Scientist: The target is an invasion associated locus B family protein from an unclassified Caulobacter: MIALAVLLALAAQSAPAGGWTWSLYDNPSQVALALEVPDTDQLEAVFQCAPRSGQVKLTLYKLTGEGGTAELSSETATTTAPLADRKDLLVVTLPVGDPVFLSLVRSGKLSVKSAAGTAAVTPPTDKLQHLARRCGS

The starting design is an 80-residue minibinder: MDVDAKLRLNGKELVDVNSKKFSSKIEPALFMIMKALNGNLDLIEGKEVDVDIEEDEDFRYYKFVVDGKKYVKRAKKLKQ

Co-folded model of the target and the binder:
């Protein structure tokens, strides 16, 4: 009972509204931080990289790649990046050294704007820092 | 997901997981495969995976074979 209560408290602490949870999948060949509803097939966002690649890919499932570019804004930086040619979702790749990504890692706050609309992306900074270290080292 | 793979859902045509035409059905299936493989998508890199999707009132089931091993991954269905 005590262990279950501790796990439930941790899950409640990390779970945003609607049961959406940022889950870290750390594997020797790939690291992913996914915004999902546990025990379902629901996925809204994924940060991912091959370790030591120097790059991080962000996929957003509620926006599209329409327009071919997106403006990414963090607390201290803004950049425009090309979008992958994907229908019904948005895919963007940034170097891990990009000022927008570095600011996101510190703050946990990112806004993504494309022709399809705007989305806020707010990953937990501890898990994003872990992913960032894996992508860069 | 960053993987070069193709899926055949319920015996239909084979679809590249990066295809712009089928992302709405392909992405949940790929995600369930990723979870069943504990994130190790290298196991399907460069491969074709047949996925059988079945449902009952409460769950959706993703059934597939990777390297001769059968997987069944269950997803709870959300009420609207």
């Amino acid at each position: 009972m005590i262990a279950l209560a501790v796990l439930l408290a941790l899950a409640a602490q990390s779970a945003p509204a609607g049961g959406w949870t940022w889950s870290l999948y750390d594997n020797p060949s790939q690291v992913a931080l996914a915004l999902e509803v546990p025990d379902t097939d629901q996925l809204e966002a994924v940060f991912q990289c091959a370790p030591r690649s120097g790059q991080v890919k962000l996929t957003l499932y509620k926006l599209t790649g329409e327009g071919g570019t997106a403006e990414l804004s963090s607390e201290t930086a803004t950049t425009t990046a090309p979008l992958a040619d994907r229908k019904d979702l948005l895919v963007v790749t940034l170097p891990v050294g990009d000022p927008v990504f570095l600011s996101l890692v510190r703050s946990g706050k990112l806004s993504v704007k494309s022709a399809a609309g705007t989305a806020a992306v707010t990953p937990p900074t501890d898990k994003l820092q872990h992913l960032a270290r894996r992508c860069g080292s | 997901m960053d993987v070069d793979a193709k899926l055949r859902l319920n015996g239909k045509e084979l679809v590249d997981v990066n295809s712009k035409k089928f992302s709405s059905k392909i992405e949940p299936a790929l995600f369930m495969i990723m979870k069943a493989l504990n994130g190790n998508l290298d196991l399907i890199e460069g491969k074709e995976v047949d996925v059988d999707i079945e449902e009952d009132e409460d769950f959706r089931y993703y059934k597939f074979v990777v390297d001769g091993k059968k997987y069944v991954k269950r997803a709870k269905k959300l009420k609207q």

How does it sit?

Colleague: Every structure and outcome here is computed, not measured. The binder's first helix lies across the target's sheet, with F31 against target E36 and L43, and K35 pairing with target E36. Binder strands meet the target's D39–Q42 loop, while binder K20 and E27 pair with target D85 and R86.

Scientist: As a first step, does N18D compromise binding relative to the start?

Colleague: No, it's predicted to match it. Both asparagine and aspartate only graze target R86 from this binder loop, so the new charge finds no firm partner. The start remains the current lead.

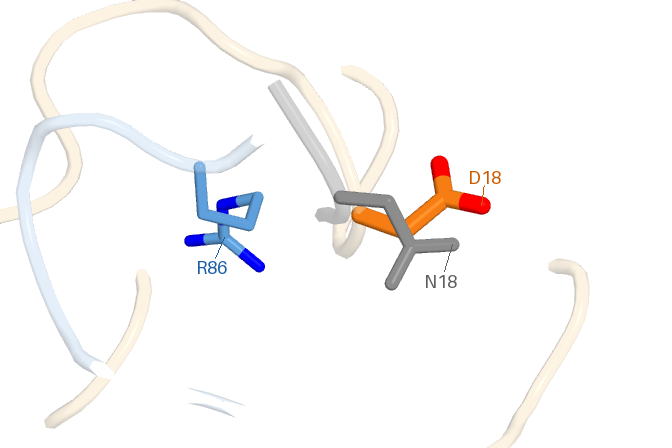
Binder N18D beside target R86, with the old side chain gray, the new one orange and target residues blue. Only one of the repeated predictions is pictured each time, with dashes for its possible hydrogen bonds; only those that persist from model to model count as bonds in the text.

Scientist: Would N18Y, D42N and A75Y together strengthen the grip?

Colleague: No, the predicted grip is far weaker. Binder Y18 leans on target R86, while binder N42 loses a faint touch with target S29. On the binder's fourth strand, Y75 meets target D39 and T40, where alanine met T40 and D41. The ring may be too bulky, but no edit is isolated.

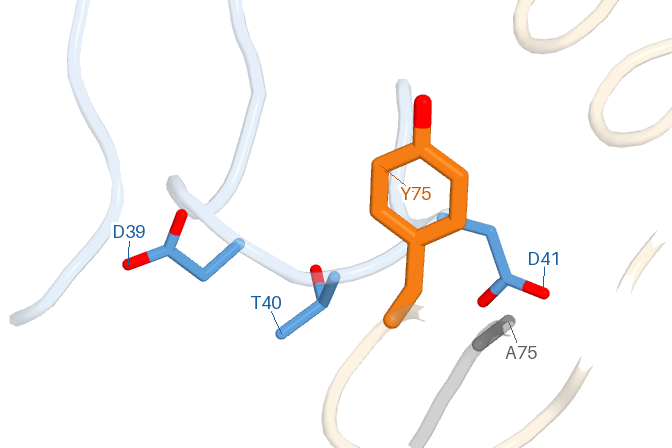
Binder A75Y with target D39, T40 and D41.

Scientist: If K73L were built, would it beat the current lead?

Colleague: Probably not; they're predicted to be even. Neither side chain at this fourth-strand position makes lasting contact with the target.

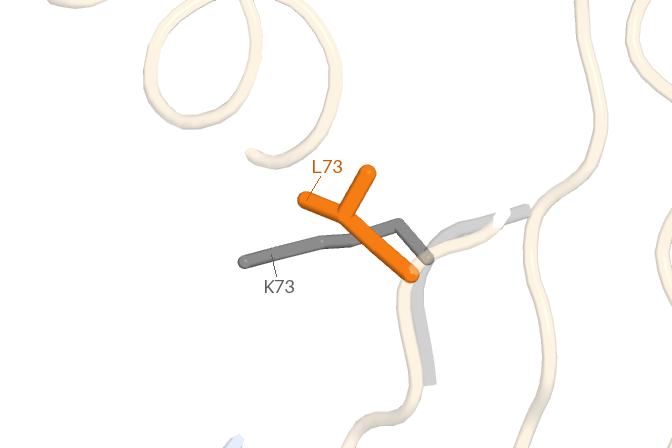
Binder K73L, with no target residue close enough to draw.

Scientist: So if I introduce A75N, does binding go down?

Colleague: Yes, predicted binding drops. Asparagine keeps alanine's contacts with target T40 and D41, reaches D39 and hydrogen-bonds to the T40 backbone. The extra contacts don't explain the loss; I infer that this loop fits best against a small side chain.

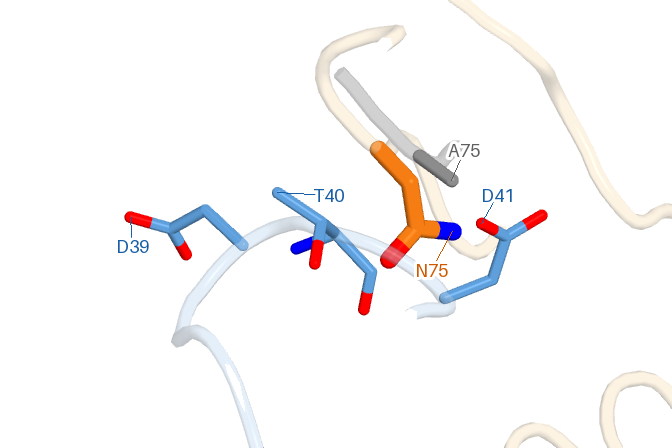
Binder A75N with target D39, T40 and D41.

Scientist: Give me a call on F31Y, L41D and Y62F: keep, cut or indifferent?

Colleague: Cut; predicted binding is far worse, and the binder has no reliable placement. Binder F31 lay against target L43, binder L41 brushed target Q30, and binder Y62 hydrogen-bonded to target D41, which phenylalanine's side chain cannot do. The blame can't be divided.

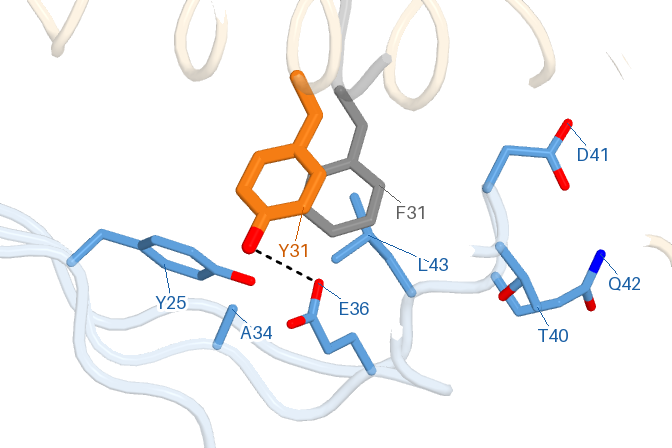
Binder F31Y with target residues including Y25, A34, E36 and L43.

Scientist: Tell me what D2K does to affinity.

Colleague: It lowers predicted affinity. Near the binder's N-terminus, aspartate had a salt bridge to target K57 and a backbone hydrogen bond to target Q30. Lysine merely skims Q30, and its charge may be unwelcome near K57. New hydrogen bonds from binder S24 to target D88 don't compensate.

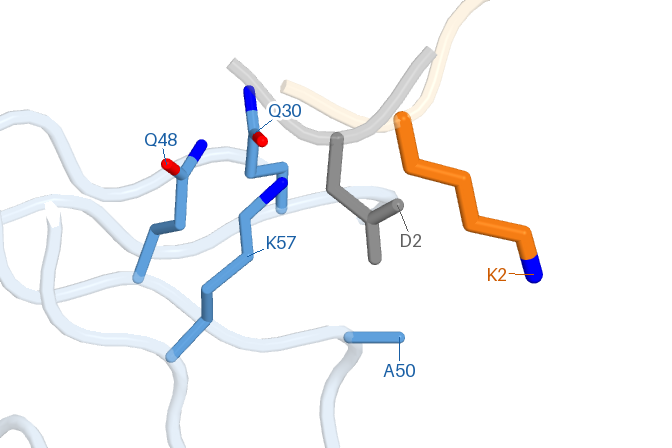
Binder D2K with target Q30, Q48, A50 and K57.

Scientist: Does K35Y compromise binding?

Colleague: Yes, severely, by prediction. Tyrosine still rests against target Y25, but loses this helix lysine's salt bridge to target E36 and hydrogen bond to the target T40 backbone. The positively charged tip seems to matter on this acidic patch.

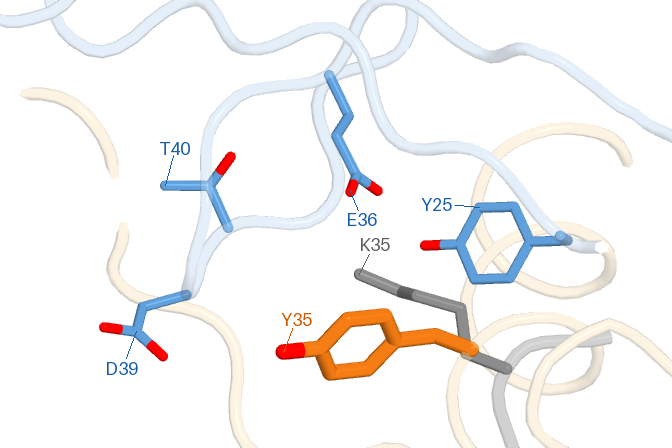
Binder K35Y with target Y25, E36, D39 and T40.

Scientist: Would S23D strengthen the grip?

Colleague: Yes, it strengthens predicted binding and becomes the current lead. Serine, just before the helix, touched target L89; aspartate has no steady partner. The benefit looks indirect: binder F22 now meets target D88, and binder N40 and D42 engage target S29.

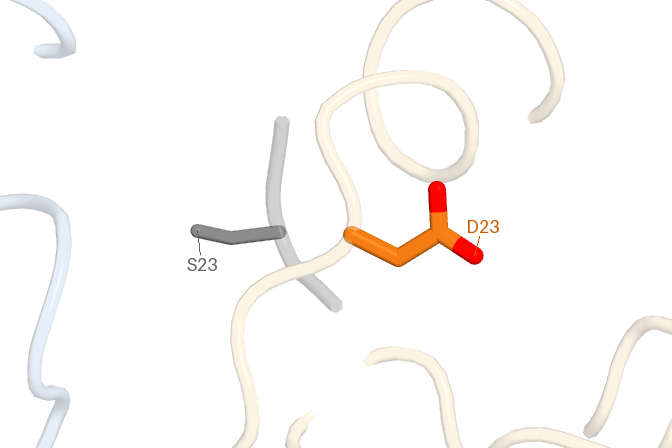
Binder S23D, with the old binder laid onto the new pose and no target residue close enough to draw.

Scientist: Would a variant with K25E, P28D and Y71R beat the current lead?

Colleague: Probably not; it's predicted to fall far short, without a dependable pose. Binder K25 and Y71 had no stable target contacts, while binder P28 sat against target D41. Aspartate there could repel D41, though the other edits might disturb the binder itself.

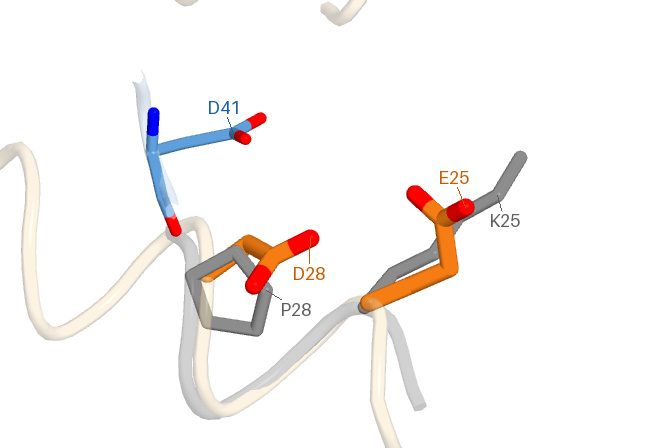
Binder P28D and K25E with target D41, the variant laid onto the earlier design's pose.

Scientist: If I introduce P28T, does binding go down?

Colleague: No, predicted binding goes up, making this the current lead. Threonine trades proline's contact with target D41 for a hydrogen bond to target Y61. Binder F22 gains target R86 and binder S24 gains target Y61 and D88, although binder D2 loses its bridge to target K57. Removing proline may let the helix settle better.

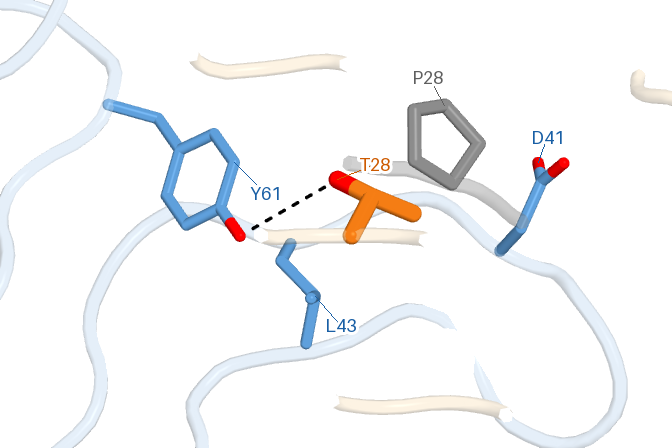
Binder P28T with target D41, L43 and Y61.

Scientist: Your call on L14W, N18D and M32Q?

Colleague: Keep; predicted binding improves, and all three enter the current lead. Binder D18 now forms salt bridges with target K57 and R86, and binder E27 regains its bridge to R86. Binder position 14 stays off the interface, position 32 still touches target D41, and T28 loses its bond to target Y61. The bridges are a plausible cause, but N18D alone was neutral earlier, so credit stays with the combination.

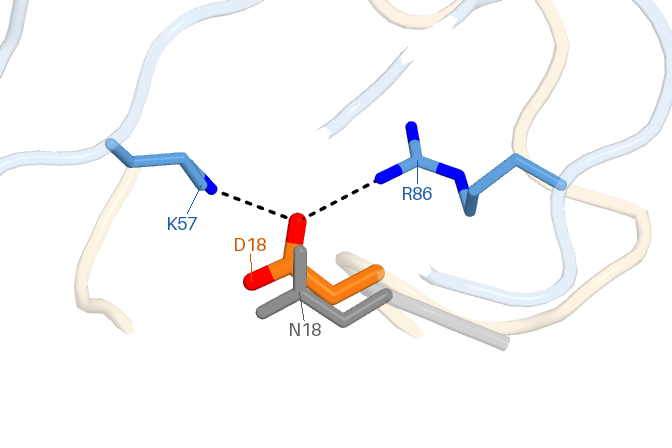
Binder N18D with target K57 and R86.

Scientist: What does Q32E do to affinity?

Colleague: It leaves predicted affinity about unchanged, so glutamine stays. Both helix side chains lie against target D41, and binder K35 loses a hydrogen bond to target Y25. This position appears to tolerate even a negative charge.

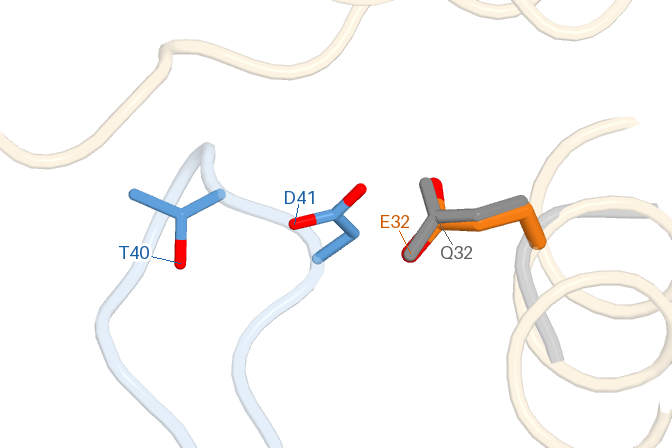
Binder Q32E with target T40 and D41.

Scientist: Do K20D, Q32M and D58K together compromise binding?

Colleague: No, they're predicted to match the current lead, which stays. Binder D20 replaces a salt bridge to target D85 with a like-charge approach, M32 still touches target D41, and K58 is off the interface. That bridge seems dispensable, unless the other edits mask its loss.

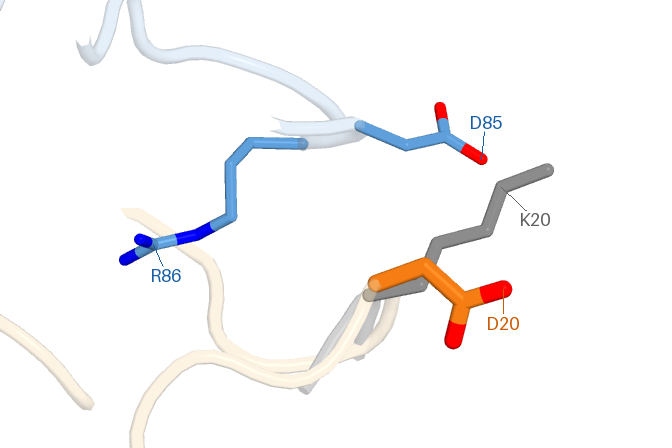
Binder K20D with target D85 and R86.

Scientist: Would F31Y alone strengthen the grip?

Colleague: No, it weakens the predicted grip. By now, binder F31 nestles among target Y25, A34, L43 and V46; tyrosine keeps only L43 and V46. Its hydroxyl probably suits this largely nonpolar patch poorly. Binder S24 also slips off target Y61 and L89.

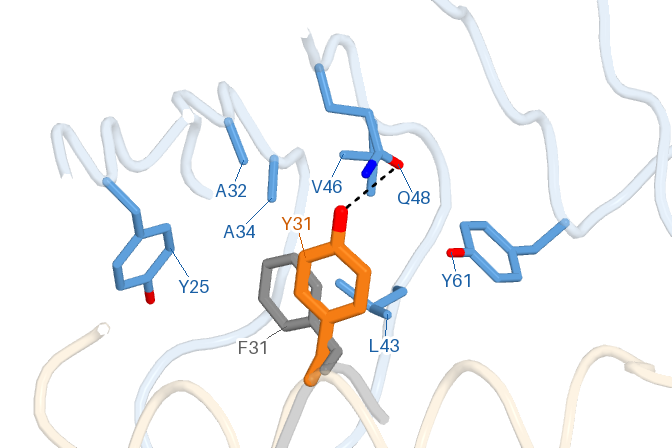
Binder F31Y with target residues including Y25, A34, L43 and V46.

Scientist: Would a variant with M1I, F22L and L78I beat the current lead?

Colleague: Probably not; it's predicted to fall short. In these binder loops, I1 still touches target Q30 and I78 adds target T40 to V37 and Q42. Binder L22 contacts target R86 but lacks F22's backbone hydrogen bond to it. The bridges from binder D18 to target K57 and binder E27 to target R86 also vanish. Those losses may explain it, but no single edit can be blamed.

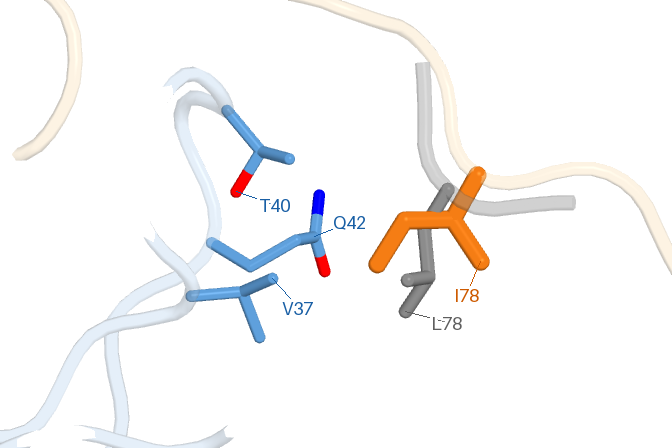
Binder L78I with target V37, T40 and Q42.

Scientist: If I introduce T28V, does binding go down?

Colleague: No, predicted binding holds steady, and threonine stays. Both touch target D41 here. Valine has a similar shape without the hydroxyl, suggesting that threonine's hydrogen bonding isn't essential.

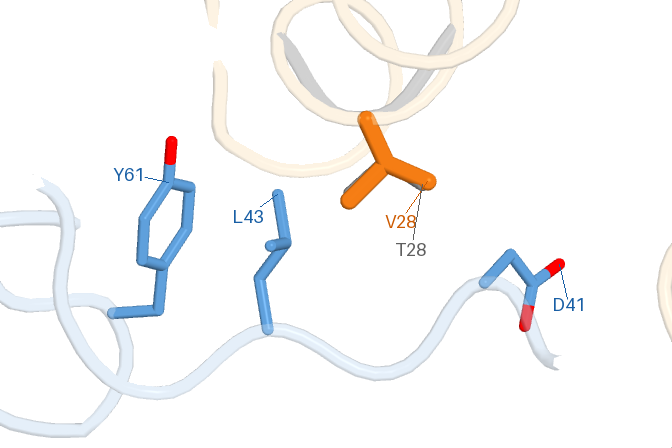
Binder T28V with target D41, L43 and Y61.

Scientist: Keep, cut or indifferent on E27Q?

Colleague: Indifferent; predicted binding is flat, so glutamate stays. Glutamine retains target Y61 but loses L89 and the R86 salt bridge. New hydrogen bonds from neighbouring binder T28 to target Y61 may offset that.

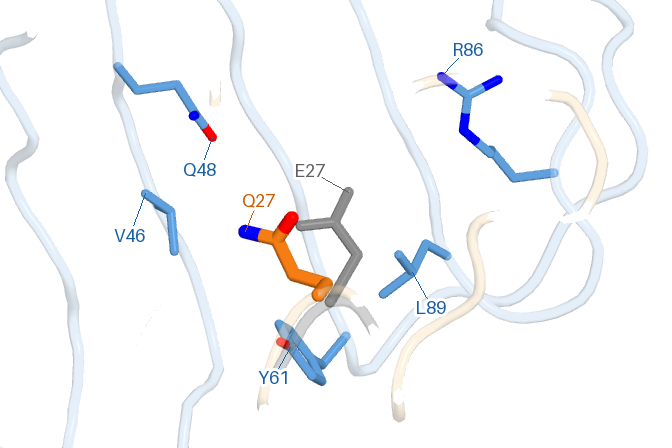
Binder E27Q with target residues including Y61, R86 and L89.

Scientist: Which design is best overall?

Colleague: The one carrying L14W, N18D, S23D, P28T and M32Q, predicted to bind far better than the start, with a confidently modelled interface: MDVDAKLRLNGKEWVDVDSKKFDSKIETALFQIMKALNGNLDLIEGKEVDVDIEEDEDFRYYKFVVDGKKYVKRAKKLKQ

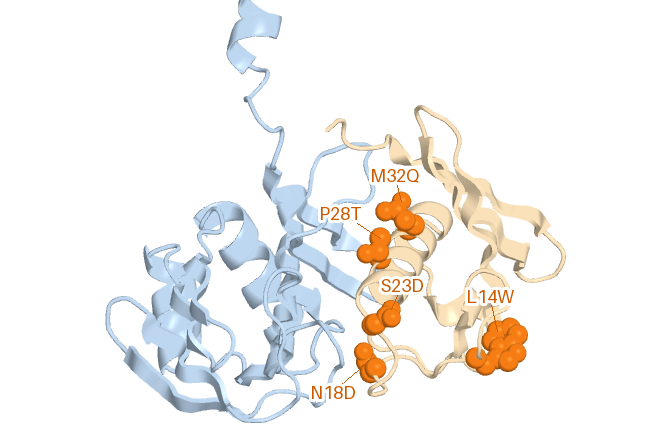
The whole final complex, with the target pale blue, the binder pale orange and side chains that differ from the start as orange spheres.

Scientist: What does this target want from a binder?

Colleague: The predictions favor phenylalanine at binder 31 on the target's nonpolar patch, lysine at binder 35 for target E36, and a small residue at binder 75 against target T40 and D41. Binder R60 and Y62 hold target D41 in the final model, though neither was changed alone.

They also favor aspartate at binder 23 and threonine or valine at 28. Aspartate at binder 18 pairs with target K57 and R86, though its benefit appears only in combination. Binder positions 27, 32 and 73 tolerate the substitutions tried. Avoid tyrosine at binder 31 or 35, lysine at 2 and added bulk at 75, and don't assume that extra contacts mean stronger predicted binding.